The target was the Azr_1 protein from Bacillota, or possibly one domain of it.

Target sequence: MHYVAIVGSNSKTSLNRRLAAAIAKRYGTDDVTIDVLTLNDLPMYNVDDELTPAQVVIDFKQAVKAADGVIWVTPEYNHSIPGVLKNAIDWLSRVDKVMIGKPSMIMGTTPGFLGTIHAQLHLRDILFAMQSPVLMGNDVMVGGGHAKLDADNNITDAGTNDWLDTVMPNFKAFVAAHQ

Starting binder sequence: MREKIRKIARELDPSVGDDERKLEERVQHIEYFLRVYYLGGTDEELRQIYENVKRRFRMGGVEPKASKERFVEVLR

Backbone model:
């Protein structure tokens, strides 16, 4: 079984990029592979280019298409998902609409208490419109993220690990049910 | 409904005191779970939402000081 983790940040020091790396490290197993995708090289979506997209767009869409499930790892900017993430979504939603029927889960982390809850609410609405089934009842908001990740991108918080150890098997079953 | 959510947020985390920003953070978490999961308006939905809110608060270092039944009572 294969997942892609899409990180909604271009920053090399992104807390959410570190969270995605930690997820891939802890939950990448013998029967589950997790590739972290970053959005640094994606051009701005333009309808003029959708039939002749740059190779980086082709590769990105193919990586998502080939995955059995998608883990969305989103920061929160201005009560919503970042512009770079929305741009990636625009590419995924056009021509070859790779998200239709593809199961998703959402997570995010912040330095403060909130854990990207507003971005997650908006992203649920976006994924609904894209016809991507989203795992319900297994919400992942990681507040205080700087204290919960060590320098090697291990999750050090027992409460966070305990919850993720519940959620990730549920996502595996959810993905299997949508194959 | 927002005044009920503010009331139960204070009961769940009395440490917010007079800090309106801190209270708003607690309220926004309760609102998220209500918006996503409180679809039929039932007590059973509220009991499940309580478990999500409790877990989220604990992950943020807050031990909830109100019971599941108090949560349901206030928000019903």
């Amino acid at each position: 079984m294969h997942y892609v983790a899409i990180v909604g940040s271009n920053s090399k020091t992104s807390l959410n990029r570190r969270l995605a790396a930690a997820i891939a490290k802890r939950y990448g197993t013998d029967d589950v592979t997790i590739d972290v995708l970053t959005l640094n090289d994606l051009p701005m979506y333009n309808v003029d280019d959708e039939l002749t997209p740059a190779q980086v767009v082709i590769d990105f869409k193919q990586a998502v298409k080939a995955a059995d499930g998608v883990i969305w790892v989103t920061p929160e900017y201005n009560h919503s998902i970042p512009g770079v993430l929305k741009n990636a979504i625009d590419w995924l939603s056009r021509v070859d609409k790779v998200m239709i029927g593809k199961p998703s889960m959402i997570m995010g982390t912040t330095p403060g208490f909130l854990g990207t809850i507003h971005a997650q609410l908006h992203l649920r609405d976006i994924l609904f419109a894209m016809q991507s089934p989203v795992l319900m009842g297994n919400d992942v908001m990681v507040g205080g993220g700087h204290a919960k990740l060590d320098a090697d991108n291990n999750i050090t918080d027992a409460g966070t690990n305990d919850w993720l150890d519940t959620v990730m098997p549920n996502f595996k079953a959810f993905v299997a049910a949508h194959q | 409904m927002r005044e009920k959510i503010r009331k139960i947020a204070r009961e769940l985390d009395p440490s917010v005191g007079d800090d309106e920003r801190k209270l708003e953070e607690r309220v926004q978490h309760i609102e998220y779970f209500l918006r996503v999961y409180y679809l039929g308006g039932t007590d059973e939905e509220l009991r499940q939402i309580y478990e999500n809110v409790k877990r989220r608060f604990r992950m943020g270092g807050v031990e909830p000081k109100a019971s599941k039944e108090r949560f349901v009572e206030v928000l019903r």

Every structure and every verdict on binding here was computed, not measured.

The first step made the edits Y32M and V36F in the binder's second helix. Y32 had rested against target L121, D139 and M141 and hydrogen-bonded to R124 and D139, while V36 had touched R124. Predicted affinity decreased sharply, and the starting sequence remained the working design. The variant could not be placed reliably on the target. Methionine lacks tyrosine's hydroxyl and phenylalanine needs more room than valine, so lost bonds or crowding may have been responsible.

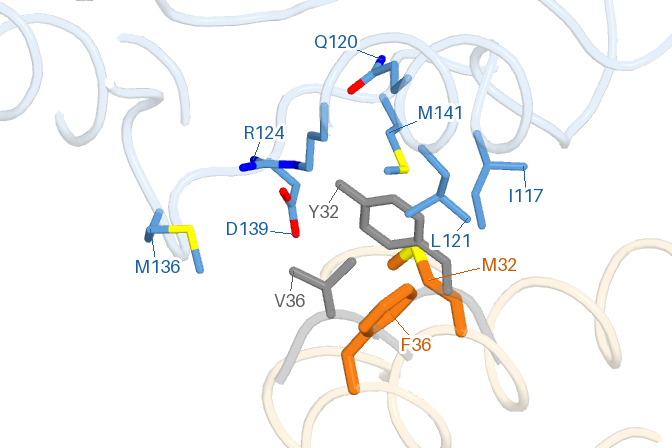
Y32M and V36F near target L121, R124 and D139, with old side chains gray, new ones orange and target residues blue. Throughout, dashed lines are the polar contacts of just the one model drawn; only those that persist from model to model count as bonds in the text.

Step two combined F33A and Y37F in the same helix. F33 had touched target D139 and M141, while Y37 had lain against M136, G137 and D139, hydrogen-bonding to D139 and the G137 backbone. Computed binding went far down, and the edits were dropped. A33 made no consistent contact and F37 only grazed G137. Losing a ring and a hydroxyl probably outweighed gains elsewhere, including a salt bridge from binder R56 to target D139.

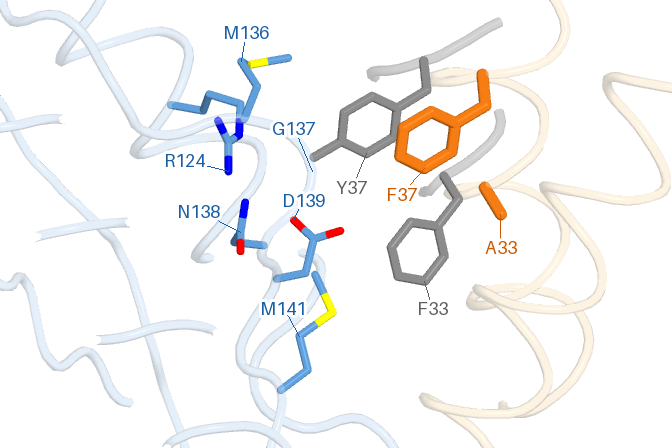
Y37F and F33A beside target M136, G137, D139 and M141.

Step three paired H29L with R55V, an edit in the third helix. H29 had contacted target F113, L114 and I117 and hydrogen-bonded to the L114 backbone, and R55 had leaned on W163. Predicted affinity was essentially unchanged, so the working design stood. L29 touched only F113, while V55 still reached W163. Nonpolar replacements apparently served well enough against these aromatic partners.

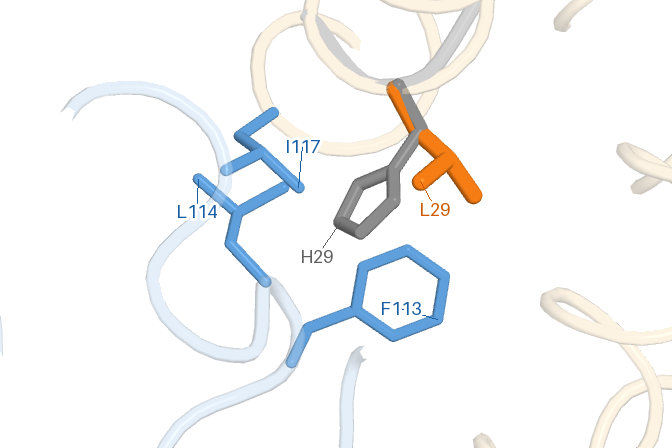
H29L beside target F113, L114 and I117.

Step four tried E25F and V36F in the second helix, where E25 had lain against target F113 and L114, and V36 against R124. The variant was expected to be a much weaker binder and was discarded. No dependable binding arrangement emerged. Both variants carrying V36F had now fared badly, suggesting limited room near R124, although neither isolated that edit.

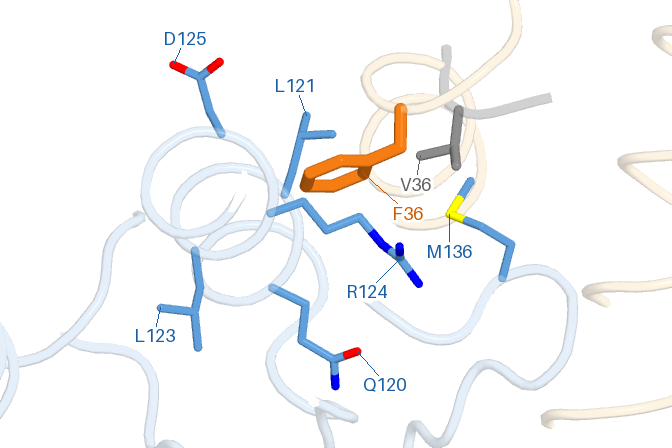
V36F, overlaid on the earlier design's pose, near target L121, R124 and D125.

Step five joined H29L to M59R in the third helix. H29 had sat against target F113, L114 and I117, while M59 had touched T160 and W163 and hydrogen-bonded through its backbone to K148. Computed binding stayed about level, and neither edit was kept. L29 again touched only F113, and R59 lay against G159 and W163. Arginine's long carbon chain may have stood in for methionine's.

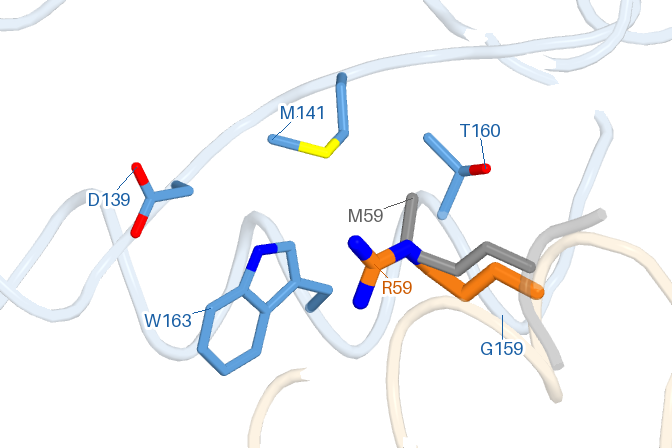
M59R beside target G159, T160 and W163.

Step six introduced R26H and Y32E in the second helix. R26 had touched target F113, and Y32 had hydrogen-bonded to both R124 and D139. By the model, the variant was far less likely to bind, and it was set aside. Its position on the target was uncertain. Glutamate would have replaced a broad ring with a negative charge near D139, a plausible penalty, though R26H may have contributed.

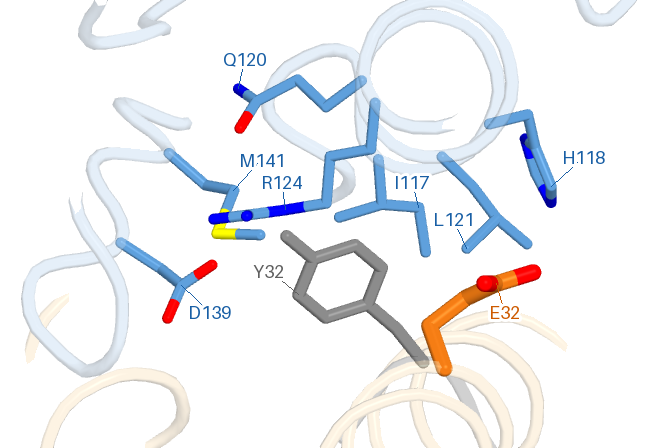
Y32E, overlaid on the earlier design's pose, among target L121, R124, D139 and M141.

Step seven made H29L and Y37R. H29 had hydrogen-bonded to the backbone of target L114, and Y37 to the G137 backbone and D139. Predicted affinity decreased, so the starting sequence was still the working design. L29 kept only F113, while R37 formed a salt bridge with D139 but lost M136 and G137. Since H29L had been tolerated twice, the likelier cause was that a charge pair could not replace tyrosine's fit against this loop.

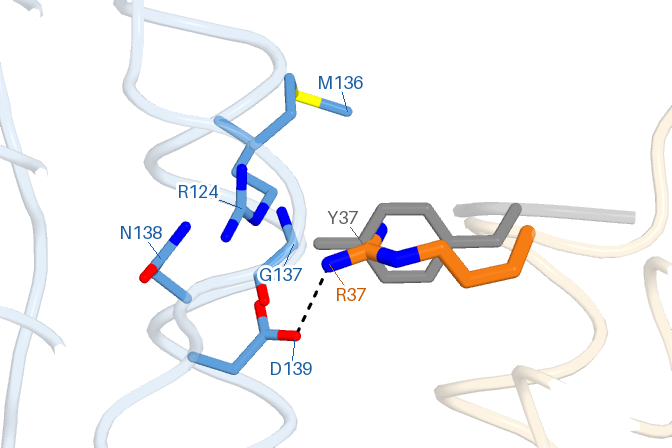
Y37R beside target M136, G137 and D139.

Step eight placed N52L and G60Q in the third helix. N52 had only brushed target G137, as G60 had F113. Computed binding went up, and both edits entered the working design. L52 settled against G137, while Q60 touched F113 and G143 and hydrogen-bonded to the G143 backbone and K148. Binder Y32 also reached target Q120. The gain probably came from filling underused positions while leaving the existing bonds intact, though the two edits could not be credited separately.

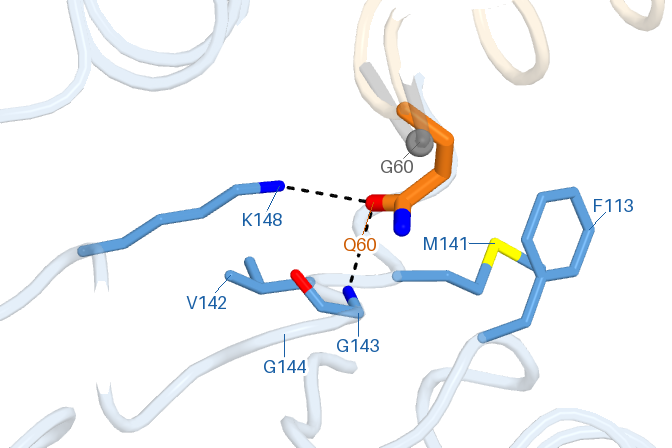
G60Q among target F113, G143 and K148.

Step nine applied H29K and Y37A to this new working design. H29 had contacted target F113, L114 and I117, and Y37 had engaged M136, G137 and D139. Predicted affinity decreased steeply, and the pair was rejected. The model found no convincing placement for the binder. Alanine could supply neither tyrosine's ring nor its hydroxyl, and lysine may have brought an unwelcome charge to a nonpolar patch.

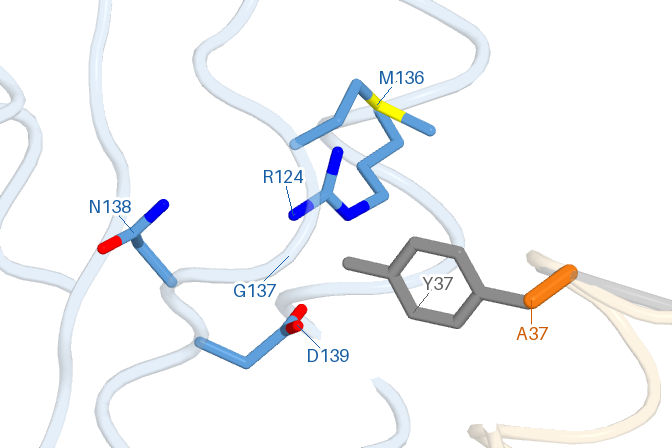
Y37A, overlaid on the earlier design's pose, near target M136, G137 and D139.

Step ten tested E25D and Y32Q. E25 had touched target F113 and L114, while Y32 had nestled among I117, Q120, L121 and M141, bonding to R124 and D139. A far weaker binder was predicted, and the working design stayed as it was. The complex was too uncertain to show new contacts. Glutamine can form hydrogen bonds but probably could not fill the ring's space, and the shorter D25 may also have lost contact.

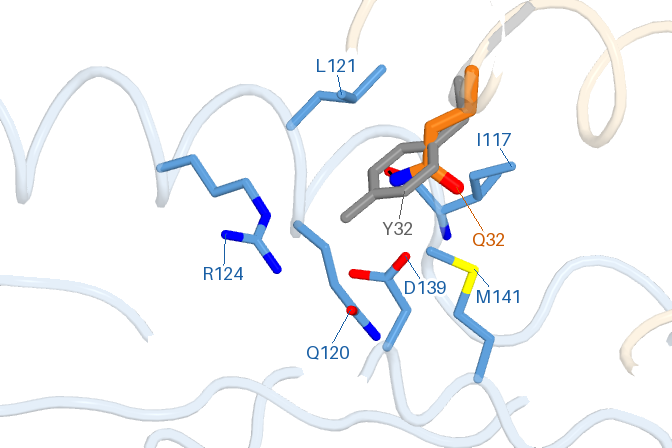
Y32Q among target I117, L121, R124 and D139.

Step eleven changed two neighbors with M59S and Q60F. M59 had touched target T160 and W163, and Q60 had hydrogen-bonded to G143 and K148. Computed binding dropped a long way, and neither edit was retained. S59 had no lasting contact, F60 touched only F113, and binder H29 lost its bond to target L114. Serine was probably too short to reach W163 as methionine and arginine had, and phenylalanine's ring could not replace glutamine's hydrogen bonds.

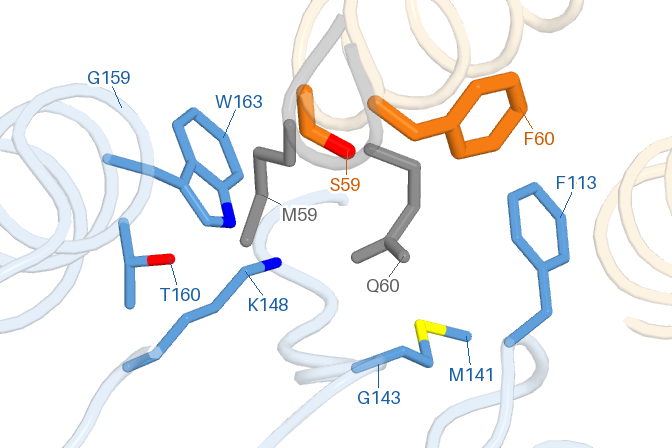
Q60F and M59S near target F113, G143, K148 and W163.

Step twelve brought together H29Y in the second helix and R56Q in the third. H29 had hydrogen-bonded to the target backbone at L114, and R56 at F113 and M141. The variant was expected to be a stronger binder and became the working design. Y29 bonded to the backbones of both F113 and L114, kept histidine's other contacts and reached M141. Q56 held on to M141, while binder Q60 traded its K148 bond for one to the F113 backbone. Tyrosine plausibly suited a nonpolar patch edged with exposed backbone, but R56Q may have shared the credit.

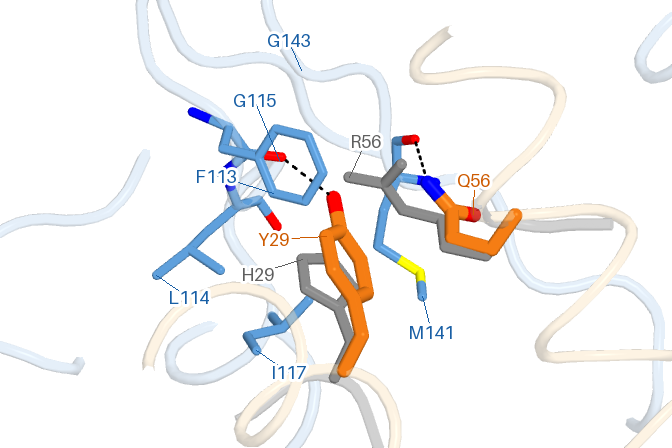
H29Y and R56Q beside target F113, L114, I117 and M141.

Step thirteen made Y37F and R55K. Y37 had hydrogen-bonded to target G137 and D139, and R55 had rested on W163. Predicted affinity decreased greatly, and the edits were abandoned. K55 still touched W163 and F37 still touched M136 and G137, but both hydrogen bonds were gone, as was the contact of binder V36 with target R124. Because position 55 had earlier tolerated valine, the missing hydroxyl was the likeliest cause.

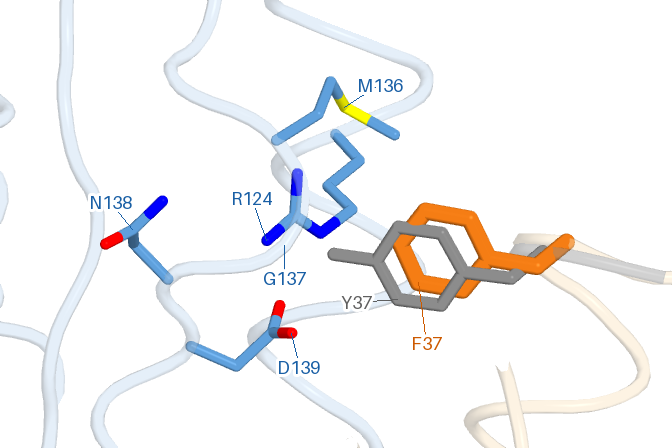
Y37F near target R124, M136, G137 and D139.

Step fourteen tried Y29R and L52D. Y29 had covered target F113, L114, I117 and M141, and L52 had touched G137. The model rated this variant less likely to bind, so it was not carried forward. R29 lost I117 and the L114 backbone bond, D52 found no stable partner, and binder Q56 lost its bond to target M141. Charged side chains, which are costly to take out of water, may have suited these surfaces poorly.

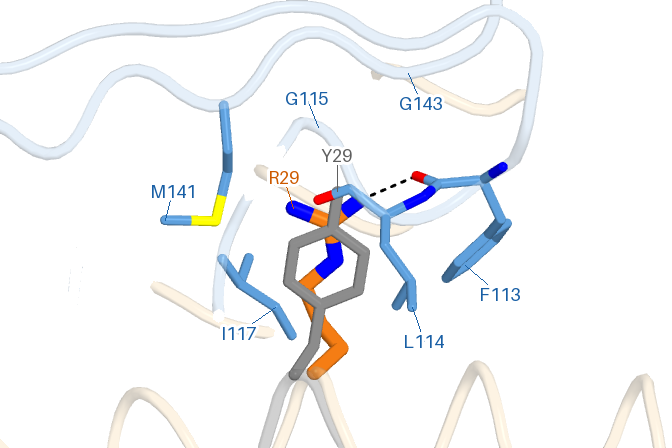
Y29R beside target F113, L114, I117 and M141.

Step fifteen combined F33Y and Y37N. F33 had lain against target D139 and M141, and Y37 against M136, G137 and D139. Computed binding went down sharply, leaving the working design unchanged. Y33 kept only M141, and N37 made no persistent contact. Asparagine was probably too short to put its polar group where the hydroxyl had been, although Y33 may have added to the loss.

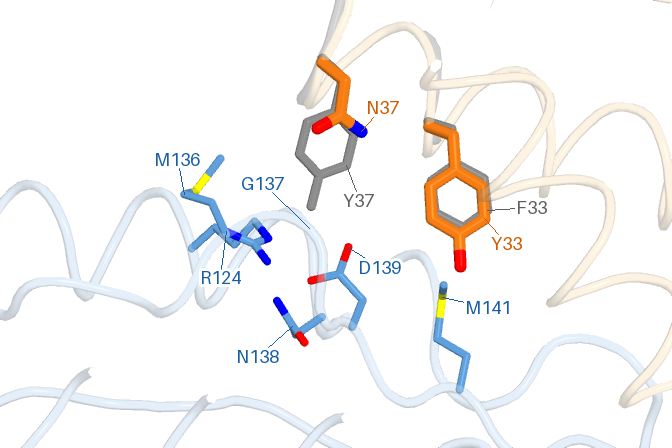
Y37N and F33Y near target G137, D139 and M141.

Step sixteen put F33K and R35P into the second helix, where F33 had touched target D139 and M141, and R35 had touched L121. By the model, binding became far less likely, and both edits were dropped. No trustworthy complex was obtained. Proline may have disrupted the helix carrying binder Y32 and Y37, while lysine removed a ring from beside target M141.

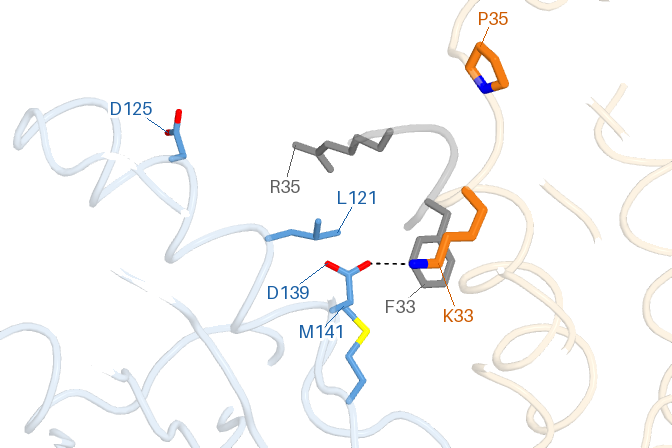
F33K and R35P near target L121, D139 and M141.

The best design overall came from step twelve and carried H29Y, N52L, R56Q and G60Q. Its interface was modelled with confidence, and it was expected to be a much stronger binder than the start.

Final binder sequence: MREKIRKIARELDPSVGDDERKLEERVQYIEYFLRVYYLGGTDEELRQIYELVKRQFRMQGVEPKASKERFVEVLR

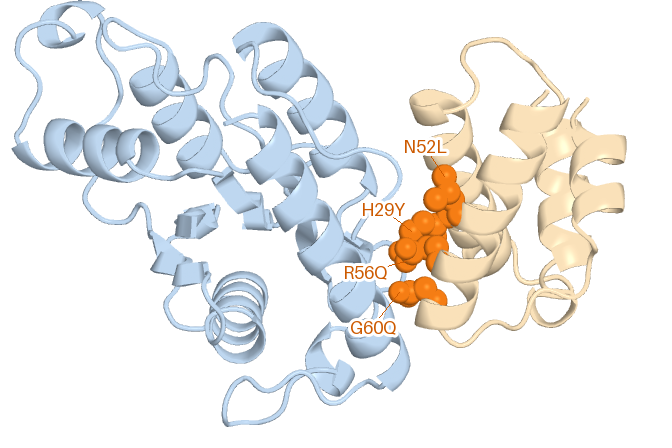
The whole final complex, with the target pale blue, the binder pale orange and side chains that differ from the start as orange spheres.

The predictions favored an aromatic face on the binder's second helix. Y32 bonded to target R124 and D139, Y37 bonded to G137 and D139, and F33 lay against D139 and M141. Every variant that replaced one of these three lost predicted affinity, although each also carried a second edit. Position 29 was more flexible, with the best design using tyrosine to cover target F113, L114 and I117 and bond to the nearby backbone.

On the binder's third helix, the predictions favored leucine at 52 against target G137, and glutamines at 56 and 60 that bonded to the target backbone. Positions 55 and 59 appeared to accept other side chains that still reached target W163. The predictions argued against removing the ring at 32 or 33 or the hydroxyl at 37. More tentatively, they disfavored extra bulk at 36, charge at 29 or 52, a short side chain at 59, phenylalanine at 60, and proline within the second helix.